The target is small ribosomal subunit protein bS6 from Haemophilus ducreyi.

Target sequence (residues cited without a prefix): MRHYEIVFMVHPDQSEQVPAMIERYTASVTEAGGQVHRLEDWGRRQLAYPINKLHKAHYVLMNVEAPKSVIDELETNFRYNDAVLRNLIVHTKAAVKEASLMAKAKESKTTEVVAEVESKEASE

Starting antibody Fv (chains H: and L:, each numbered sequentially): VH: QVQLVQSGAEVKKPGASVKVSCKGSGYFDTDDDIHWVRQAPGQRLEWIGEIDPADGVAKYNQKFKGRVTLTVDISASTAYMELSSLRSEDTAVYYCARLDYDEESDTLYAIWGQGTLVTVSS VL: DVVMTQSPLSLPVTPGEPASISCRSSQSLVDPFGDNMLNWYLQKPGQSPQLLIYGASNRASGVPDRFSGSGSGTDFTLKISRVEAEDVGVYYCMQTLYIPYTFGQGTKVEIK

This is the structural model for those sequences.
Amino acid sequence: MRHYEIVFMVHPDQSEQVPAMIERYTASVTEAGGQVHRLEDWGRRQLAYPINKLHKAHYVLMNVEAPKSVIDELETNFRYNDAVLRNLIVHTKAAVKEASLMAKAKESKTTEVVAEVESKEASE
Amino acid sequence: QVQLVQSGAEVKKPGASVKVSCKGSGYFDTDDDIHWVRQAPGQRLEWIGEIDPADGVAKYNQKFKGRVTLTVDISASTAYMELSSLRSEDTAVYYCARLDYDEESDTLYAIWGQGTLVTVSS
Amino acid sequence: DVVMTQSPLSLPVTPGEPASISCRSSQSLVDPFGDNMLNWYLQKPGQSPQLLIYGASNRASGVPDRFSGSGSGTDFTLKISRVEAEDVGVYYCMQTLYIPYTFGQGTKVEIK
């Protein structure tokens, strides 16, 4: 078991498929006895420059503890999935659980309502 | 060339609301975020928020916490920014903007509205 | 919030000479893929801003090649190789990595 940080970008027209993709990738990790320590859906964001004539993509961050074989399988899945524009997998020394700066910046009207409900619950 | 045309100047009293419209001269591309930026007299530009026309999801500068609402009407090719509980420090020129893609050069360019002056005075 | 600091704030220039504007951020603007999320805008007198440079170094469509951007991480530079009279106005850098997106103070470029 080793720790990894995974970032992948999904074609903006396939944003509605991202929850199902996350569920499949999470299941691959947990079924192999691993853990998902951080999972952040950053939503659709502007690219730094156009990729394949696109200037937005749906970003997902995952920090996982998993066997190398699971990571190799994920890498293969990214390669053969036309909806995945880019990915990056980096070996990390330890579990990462703290919310990223990107997650703190991802707020919307809908997200604010959900966060408000969670905040009220925590005050008890 | 696509243009963004904003609604006219407004004079408001403290505590009121203002709704600024931003109409595209052509079809709104649902892949382009609509950004809202303001500039108070003699001050730097300040980002208010953005809305994704594809799903209507907005992101906001927390400074405006609960006072700003961004919406889009795709069929009218129009974005709206509503700012409530106005104060004198909200006096500024309000801009809408978006990025677009130029296929010929494979590069981006920006489209800005002409700006809408909102004056908040008692 | 990410603080963007420009230098100088006022830049008088002679037409035909080069100009350089510095922009520094309070934290790195490098995204997970190694790309710098930094734009440059010019606001000419009485006009809306216009995009010059995106992703630190890419010229926007229709922007003359006398404009170039460079830098990475926290330090960025906009250069104008030969200033023309039409280049007067206020130049802003803007970070687009962390919400809220933030602008520098502006650099007013004017003819001596």
């Amino acid at each position: 078991m080793r720790h990894y940080e995974i970032v992948f970008m999904v074609h903006p027209d396939q944003s509605e498929q991202v929850p199902a993709m996350i569920e499949r990738y999470t299941a691959s990790v947990t079924e192999a006895g691993g853990q998902v320590h951080r999972l952040e859906d950053w939503g659709r964001r502007q690219l730094a420059y156009p990729i394949n004539k696109l200037h937005k993509a749906h970003y997902v961050l995952m920090n996982v503890e998993a066997p190398k074989s699971v990571i190799d399988e994920l890498e293969t899945n990214f390669r053969y999935n036309d909806a995945v524009l880019r990915n990056l997998i980096v070996h990390t020394k330890a579990a990462v659980k703290e919310a990223s700066l990107m997650a703190k910046a991802k707020e919307s009207k809908t997200t604010e309502v959900v966060a408000e409900v969670e905040s009220k619950e925590a005050s008890e | 060339q696509v243009q963004l045309v904003q609604s006219g100047a407004e004079v408001k009293k403290p505590g009121a609301s203002v709704k600024v419209s931003c109409k595209g001269s052509g079809y709104f591309d649902t892949d382009d975020d609509i950004h809202w930026v303001r500039q108070a007299p003699g001050q730097r530009l300040e980002w208010i928020g953005e809305i994704d026309p594809a799903d209507g999801v907005a992101k906001y500068n927390q400074k405006f916490k609960g006072r700003v609402t961004l919406t889009v009407d795709i069929s009218a090719s129009t974005a709206y920014m509503e700012l409530s509980s106005l104060r004198s420090e909200d006096t500024a020129v309000y801009y809408c903007a978006r990025l677009d893609y130029d296929e010929e050069s494979d590069t981006l360019y920006a489209i800005w509205g002409q700006g809408t002056l909102v004056t908040v005075s008692s | 919030d990410v603080v963007m600091t420009q230098s100088p704030l006022s830049l008088p220039v002679t037409p035909g000479e080069p100009a350089s504007i510095s922009c520094r951020s309070s934290q790195s603007l490098v995204d997970p893929f190694g790309d710098n999320m930094l734009n440059w805008y010019l606001q000419k007198p009485g006009q809306s801003p216009q995009l010059l440079i995106y992703g630190a170094s890419n010229r926007a469509s229709g922007v003359p090649d006398r404009f170039s951007g460079s830098g990475s991480g926290t330090d960025f530079t906009l250069k104008i190789s030969r200033v023309e009279a039409e280049d007067v106005g206020v130049y802003y850098c803007m970070q687009t990595l962390y919400i809220p997106y933030t602008f520098g103070q502006g650099t007013k470029v004017e003819i001596k």

All structures and binding outcomes here are computed predictions, not measurements.

## Variant 1

With L:N36D + L:Y98F applied, binding is predicted to be maintained, and the starting design remains the parent sequence. Although the pose shifts, L:Phe98 in CDR-L3 rests against the helical Leu101 and Met102 as the tyrosine does, suggesting that the hydroxyl is dispensable. Either residue at L:36 only grazes Ala48.

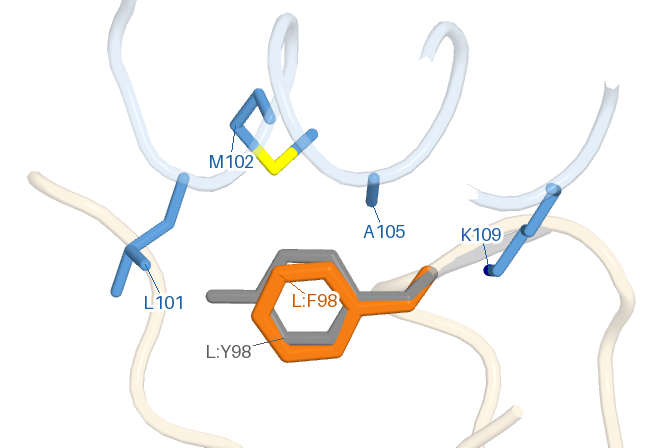
L:Y98F near Leu101 and Met102, with the old binder overlaid on the new pose (old side chain gray, new orange, target residues blue). Each close-up shows one of several predicted models, with close polar atoms joined by dashes; only those that persist from model to model count as bonds in the text.

## Variant 2

Carrying H:K59E + L:P32F, the binder is expected to bind less readily. The CDR-H2 charge reversal trades a hydrogen bond to the Arg44 backbone for a salt bridge with Lys109. In CDR-L1, L:Phe32 keeps the proline's contacts with Val7 and Trp42 and adds Glu5 and Leu61. Either change could be responsible.

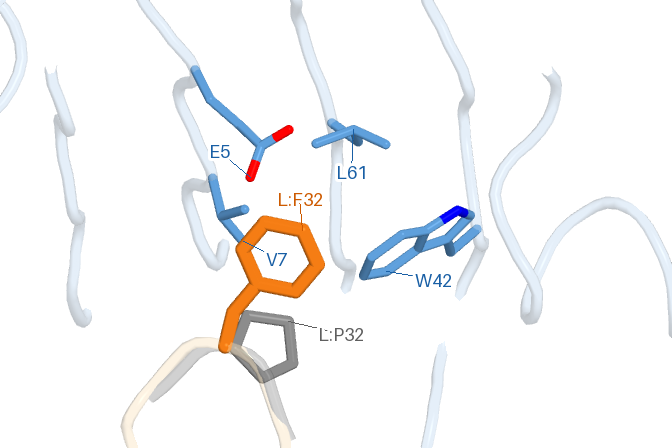
L:P32F with Glu5, Val7, Trp42 and Leu61.

## Variant 3

Benchmarked against the parent sequence, H:L99Y + H:Y101E ranks about equally for predicted binding and is not kept. In CDR-H3, H:Tyr99 packs more closely against Gln46, while H:Glu101 retains contact with Pro50 and Lys53 and hydrogen-bonds to His55. Lost light-chain packing at Ala48 and Pro50 may offset these additions.

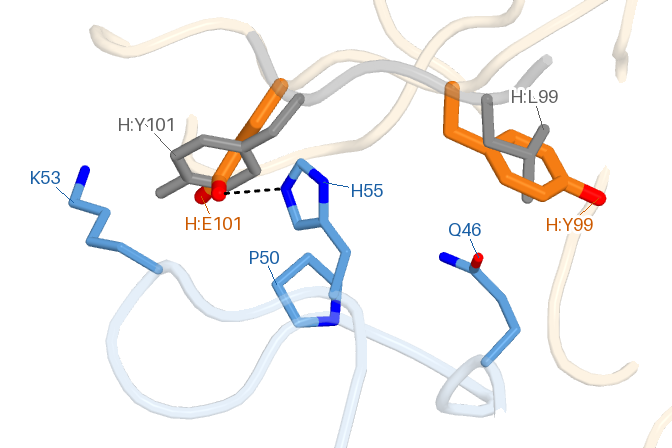
H:L99Y + H:Y101E with Gln46, Pro50, Lys53 and His55.

## Variant 4

With L:D31L + L:L97D + L:Y98F applied, predicted binding is reduced. L:Asp97 in CDR-L3 forms a salt bridge with Arg45 but gives up the leucine's packing against Met102. L:Leu31 now reaches that methionine, L:Phe98 keeps its contacts, and the pose shifts. Since variant 1 tolerates L:Y98F, the other changes are the likelier causes.

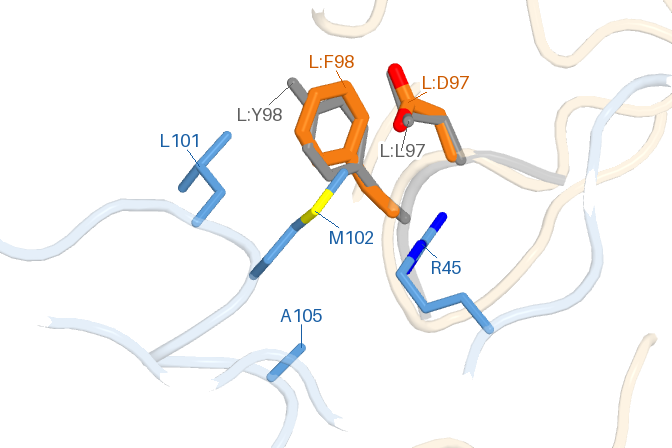
L:L97D + L:Y98F with Arg45, Leu101 and Met102.

## Variant 5

Carrying H:Y101L + H:L108W, the binder is predicted to bind more readily, and this becomes the parent sequence. Where H:Leu108 in CDR-H3 meets only Pro50 and His55, the broad indole of H:Trp108 also covers Leu47, Ala48 and Tyr49 in a shifted pose. H:Leu101 preserves the packing against Pro50 and Lys53. Fuller burial of this largely nonpolar loop plausibly explains the gain, though the changes are not separated.

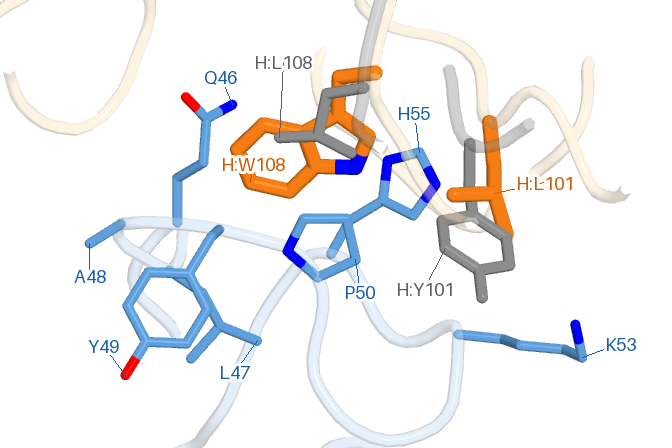
H:Y101L + H:L108W with Gln46 to Pro50, Lys53 and His55.

## Variant 6

Against the parent sequence, H:H35T + H:V57L + L:F33E ranks lower for predicted binding. L:Phe33 in CDR-L1 lies across the target's strands at Val7, Met9, Tyr59 and Arg86 to Leu88, whereas glutamate retains only Met9 and Arg86. A carboxylate probably suits this mostly hydrophobic patch poorly. However, the pose also shifts, H:Thr35 loses a marginal contact with Gln46, and H:Leu57 reaches Ser123.

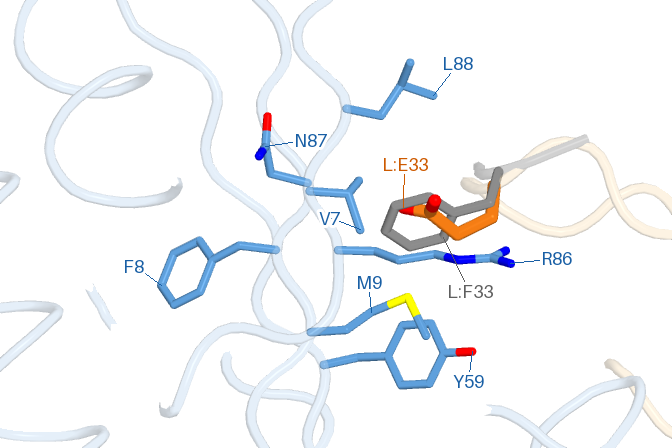
L:F33E with Val7, Met9, Tyr59 and Arg86 to Leu88.

## Variant 7

With H:D31Y + H:A58I applied, modelled binding is about the same, and the parent sequence stands. H:Asp31 in CDR-H1 contacts His55, while the tyrosine instead lies against Pro12, Arg44 and Lys56 and hydrogen-bonds to Asp13. H:Ile58 gains contact with Val114. Loss of the salt bridge between H:Asp52 and Arg44 may cancel any benefit.

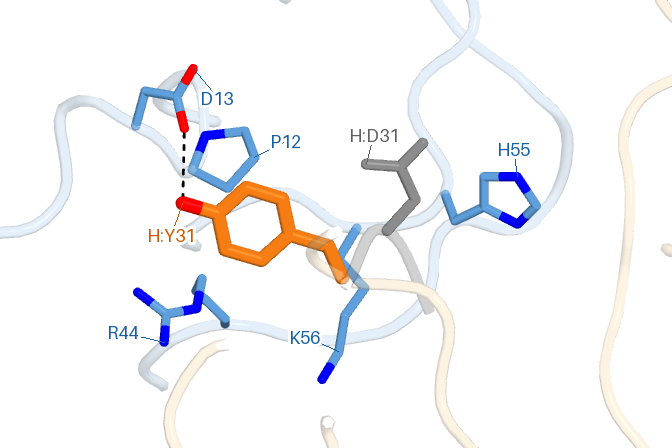
H:D31Y with Pro12, Asp13, Arg44, His55 and Lys56.

## Variant 8

Given H:W108L + L:Y98F, the binder is expected to bind less readily. H:Leu108 falls short of Leu47, Ala48 and Tyr49, L:Phe98 loses the tyrosine's contact with Ala105, and the pose shifts. The earlier tolerance of L:Y98F points to the missing indole as the main cost.

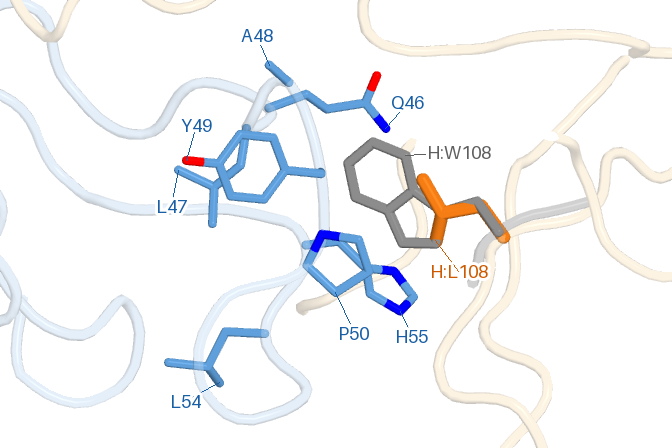
H:W108L with Gln46 to Pro50 and His55.

## Variant 9

Compared with the parent sequence, H:W108L + L:Y98L ranks lower for computed binding. L:Leu98 still meets Leu101 and Met102 but not Ala105, and packing at H:108 again shrinks to Pro50 and His55. A decline with either an aromatic or an aliphatic replacement at L:98 is consistent with the tryptophan mattering most.

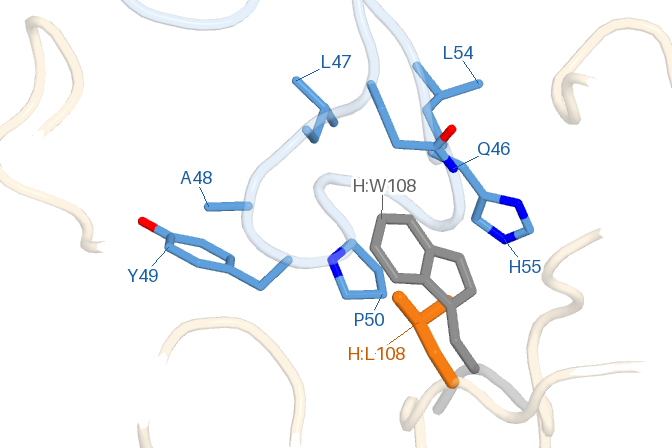
H:W108L beside Leu47 to Pro50, Leu54 and His55.

## Variant 10

With H:A54Y + H:G56N applied, predicted binding is slightly enhanced, and both CDR-H2 changes enter the parent sequence. H:Ala54 makes no lasting contact, but tyrosine is long enough to lie against Arg44 and hydrogen-bond to Glu16. Neither residue at H:56 engages the target consistently, making the tyrosine the likelier contributor. H:Asp55 loses its salt bridge with Arg44, perhaps limiting the gain.

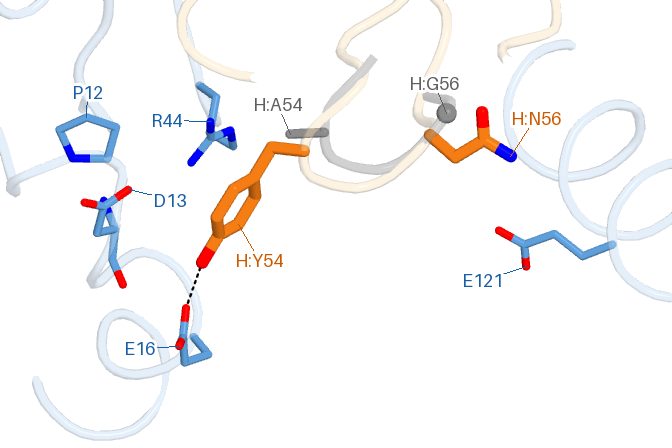
H:A54Y + H:G56N with Asp13, Glu16 and Arg44.

## Variant 11

Carrying H:D33T + H:L101Y, the binder is predicted to bind much as before, and neither change is kept. H:Thr33 in CDR-H1 replaces a salt bridge and packing at Lys56 with a hydrogen bond, so a neutral polar partner may suffice there. H:Tyr101 meets Pro50 and Lys53 as leucine does.

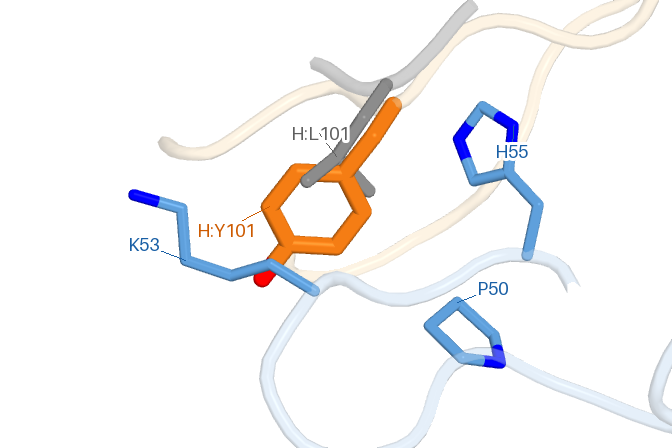
H:L101Y with Pro50, Lys53 and His55.

## Variant 12

Benchmarked against the parent sequence, H:Y54F + H:L101Y + H:W108N ranks lower for predicted binding. H:Asn108 keeps a hydrogen bond to His55 but packs against Pro50 alone, and new His55 contacts from H:Tyr101 apparently do not compensate. H:Phe54 stays against Arg44 and meets Asp13, but lacks the hydroxyl that bonds to Glu16. Both losses may contribute.

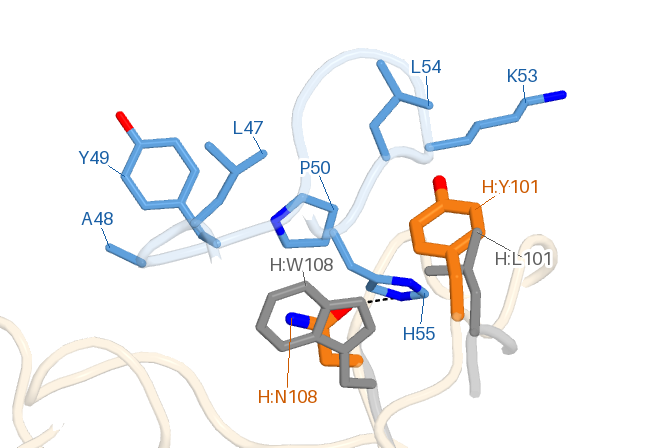
H:L101Y + H:W108N with Leu47 to Pro50, Lys53 and His55.

## Variant 13

With H:D31N + L:L97V applied, binding is predicted to be reduced. Whereas H:Asp31 only brushes the target, asparagine hydrogen-bonds to the backbone of Lys53 and His55 and lies against Leu54 and His55. L:Val97 keeps the leucine's contacts with Arg45 and Met102. Neighbouring H:Asp32 loses its bond to Gln46 and gains one to His55, but the contacts do not clearly explain the decline.

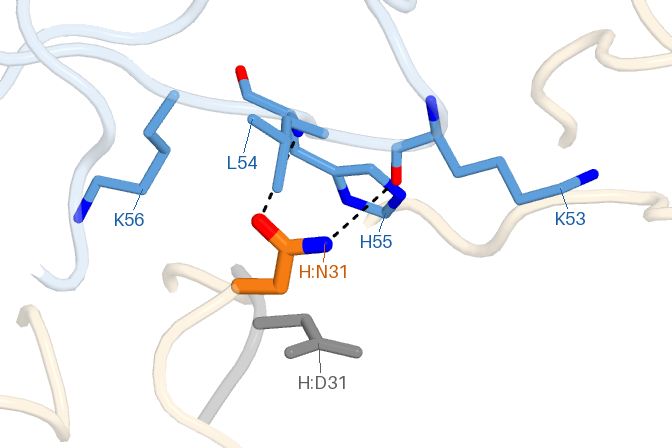
H:D31N with Lys53 to Lys56.

## Variant 14

Given H:A58P + H:W108L, the binder probably binds less readily, though this prediction is uncertain. H:Pro58 in CDR-H2 gains contacts with Thr110 and Ala115, while H:Leu108 forfeits the packing from Leu47 to Tyr49 and the hydrogen bond to His55. The additions near the target's C-terminus seem not to replace the indole.

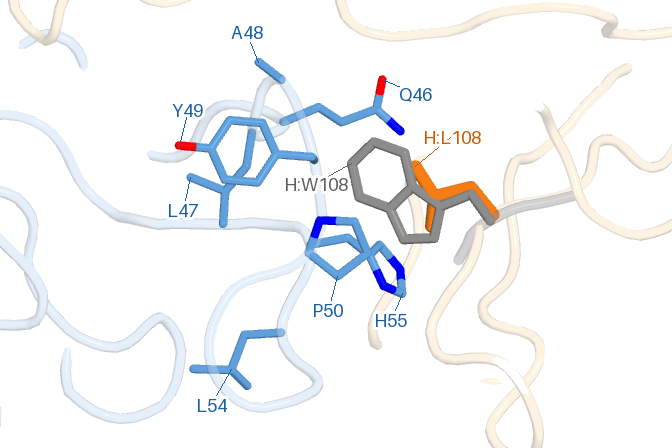
H:W108L with Leu47, Ala48, Tyr49, Pro50 and His55.

## Variant 15

Against the parent sequence, H:D55N + L:M37F + L:Y101Q ranks slightly higher for predicted binding, and all three changes are carried forward. L:Phe37 in CDR-L1 extends the methionine's contact with Ala48 to Leu47, on the loop that H:Trp108 also covers. Either residue at H:55 only skims Arg44, and L:Gln101 drops a marginal contact with Arg45. The added nonpolar packing is a plausible cause, but it is not isolated.

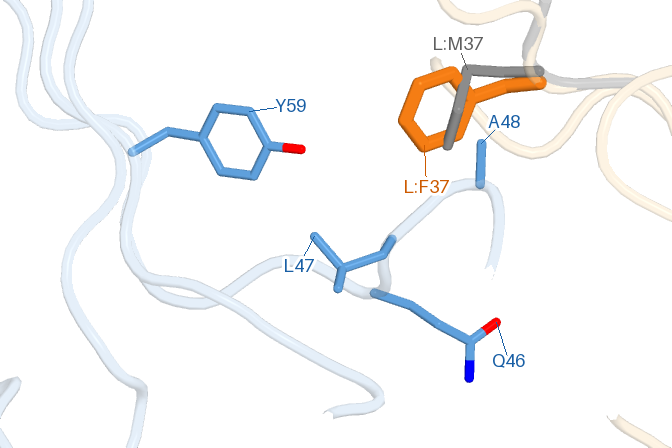
L:M37F with Gln46, Leu47, Ala48 and Tyr59.

## Variant 16

With L:F37W + L:L97D applied, predicted binding is greatly reduced. L:Trp37 adds contacts with Arg45, Gln46 and Tyr59, but L:Pro32 loses Trp42 and L:Phe33 loses Tyr59, suggesting that the larger ring displaces its CDR-L1 neighbours. As in variant 4, L:Asp97 exchanges Met102 packing for a salt bridge with Arg45. The share owed to each change is unknown.

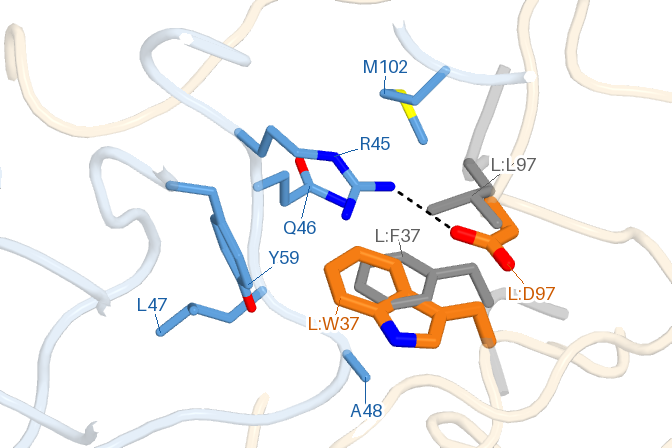
L:F37W + L:L97D with Arg45 to Ala48, Tyr59 and Met102.

## Variant 17

Carrying H:L101Y + H:W108L, the binder is expected to bind slightly less readily. Restoring these starting CDR-H3 residues shifts the pose and removes the tryptophan's packing from Leu47 to Tyr49 and its hydrogen bond to His55. H:Tyr101 adds packing against His55, which may soften the loss.

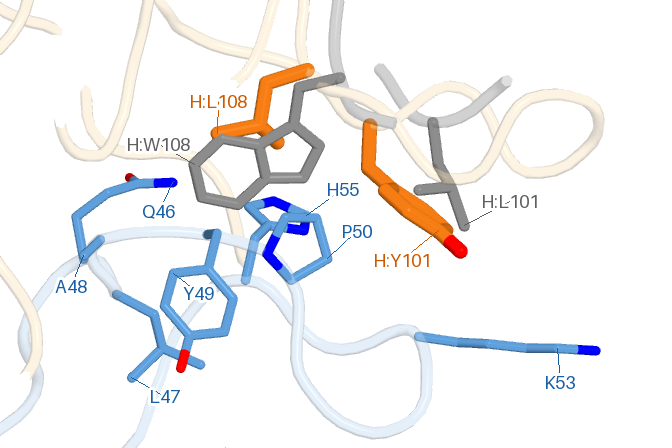
H:L101Y + H:W108L with Gln46 to Pro50, Lys53 and His55.

## Final design

The best design is variant 15, which carries H:A54Y + H:D55N + H:G56N + H:Y101L + H:L108W + L:M37F + L:Y101Q. It ranks far above the starting design for predicted binding, and its interface is modelled with confidence.

Final sequence: VH: QVQLVQSGAEVKKPGASVKVSCKGSGYFDTDDDIHWVRQAPGQRLEWIGEIDPYNNVAKYNQKFKGRVTLTVDISASTAYMELSSLRSEDTAVYYCARLDLDEESDTWYAIWGQGTLVTVSS VL: DVVMTQSPLSLPVTPGEPASISCRSSQSLVDPFGDNFLNWYLQKPGQSPQLLIYGASNRASGVPDRFSGSGSGTDFTLKISRVEAEDVGVYYCMQTLYIPQTFGQGTKVEIK

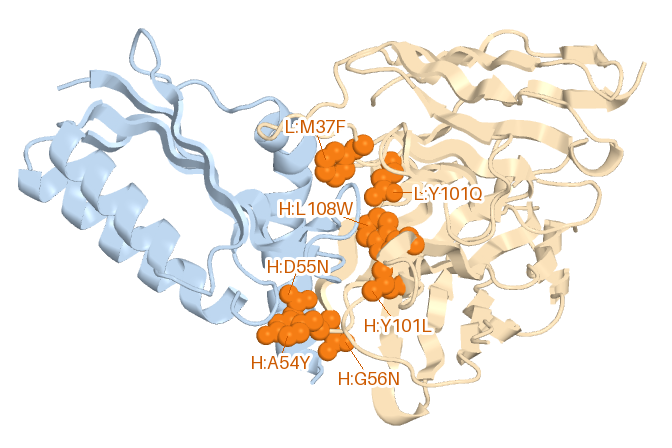
The final complex, with the target pale blue, the binder pale orange and side chains that differ from the start as orange spheres.

## What the predictions favor

The predictions favor aromatic coverage of the target loop from Leu47 to Pro50. Tryptophan at H:108, which also hydrogen-bonds to His55, has the most support: every variant replacing it ranks lower, though one only slightly and one uncertainly, and all carry other changes. Phenylalanine appears to suit L:37 on the same loop and L:33 on the target's strands. L:Leu97 and L:Tyr98 supply nonpolar packing on the helix at Leu101 and Met102, while H:101 seems permissive, accepting leucine, tyrosine or glutamate.

Polar contacts complete the modelled interface. H:Asp33, H:Asp52, H:Glu103 and H:Asp106 offer acidic partners to the basic Arg44, Lys53 and Lys56, although threonine appears acceptable at H:33. H:Tyr54 reaches both Arg44 and Glu16, and H:Lys59 bonds to the Arg44 backbone.

With the caveat that no change is tested alone, the predictions disfavor smaller residues at H:108, carboxylates at L:33 or L:97, and possibly a ring as large as tryptophan at L:37. They favor preserving hydrophobic packing over trading it for a new salt bridge or for extra contacts near the target's C-terminus.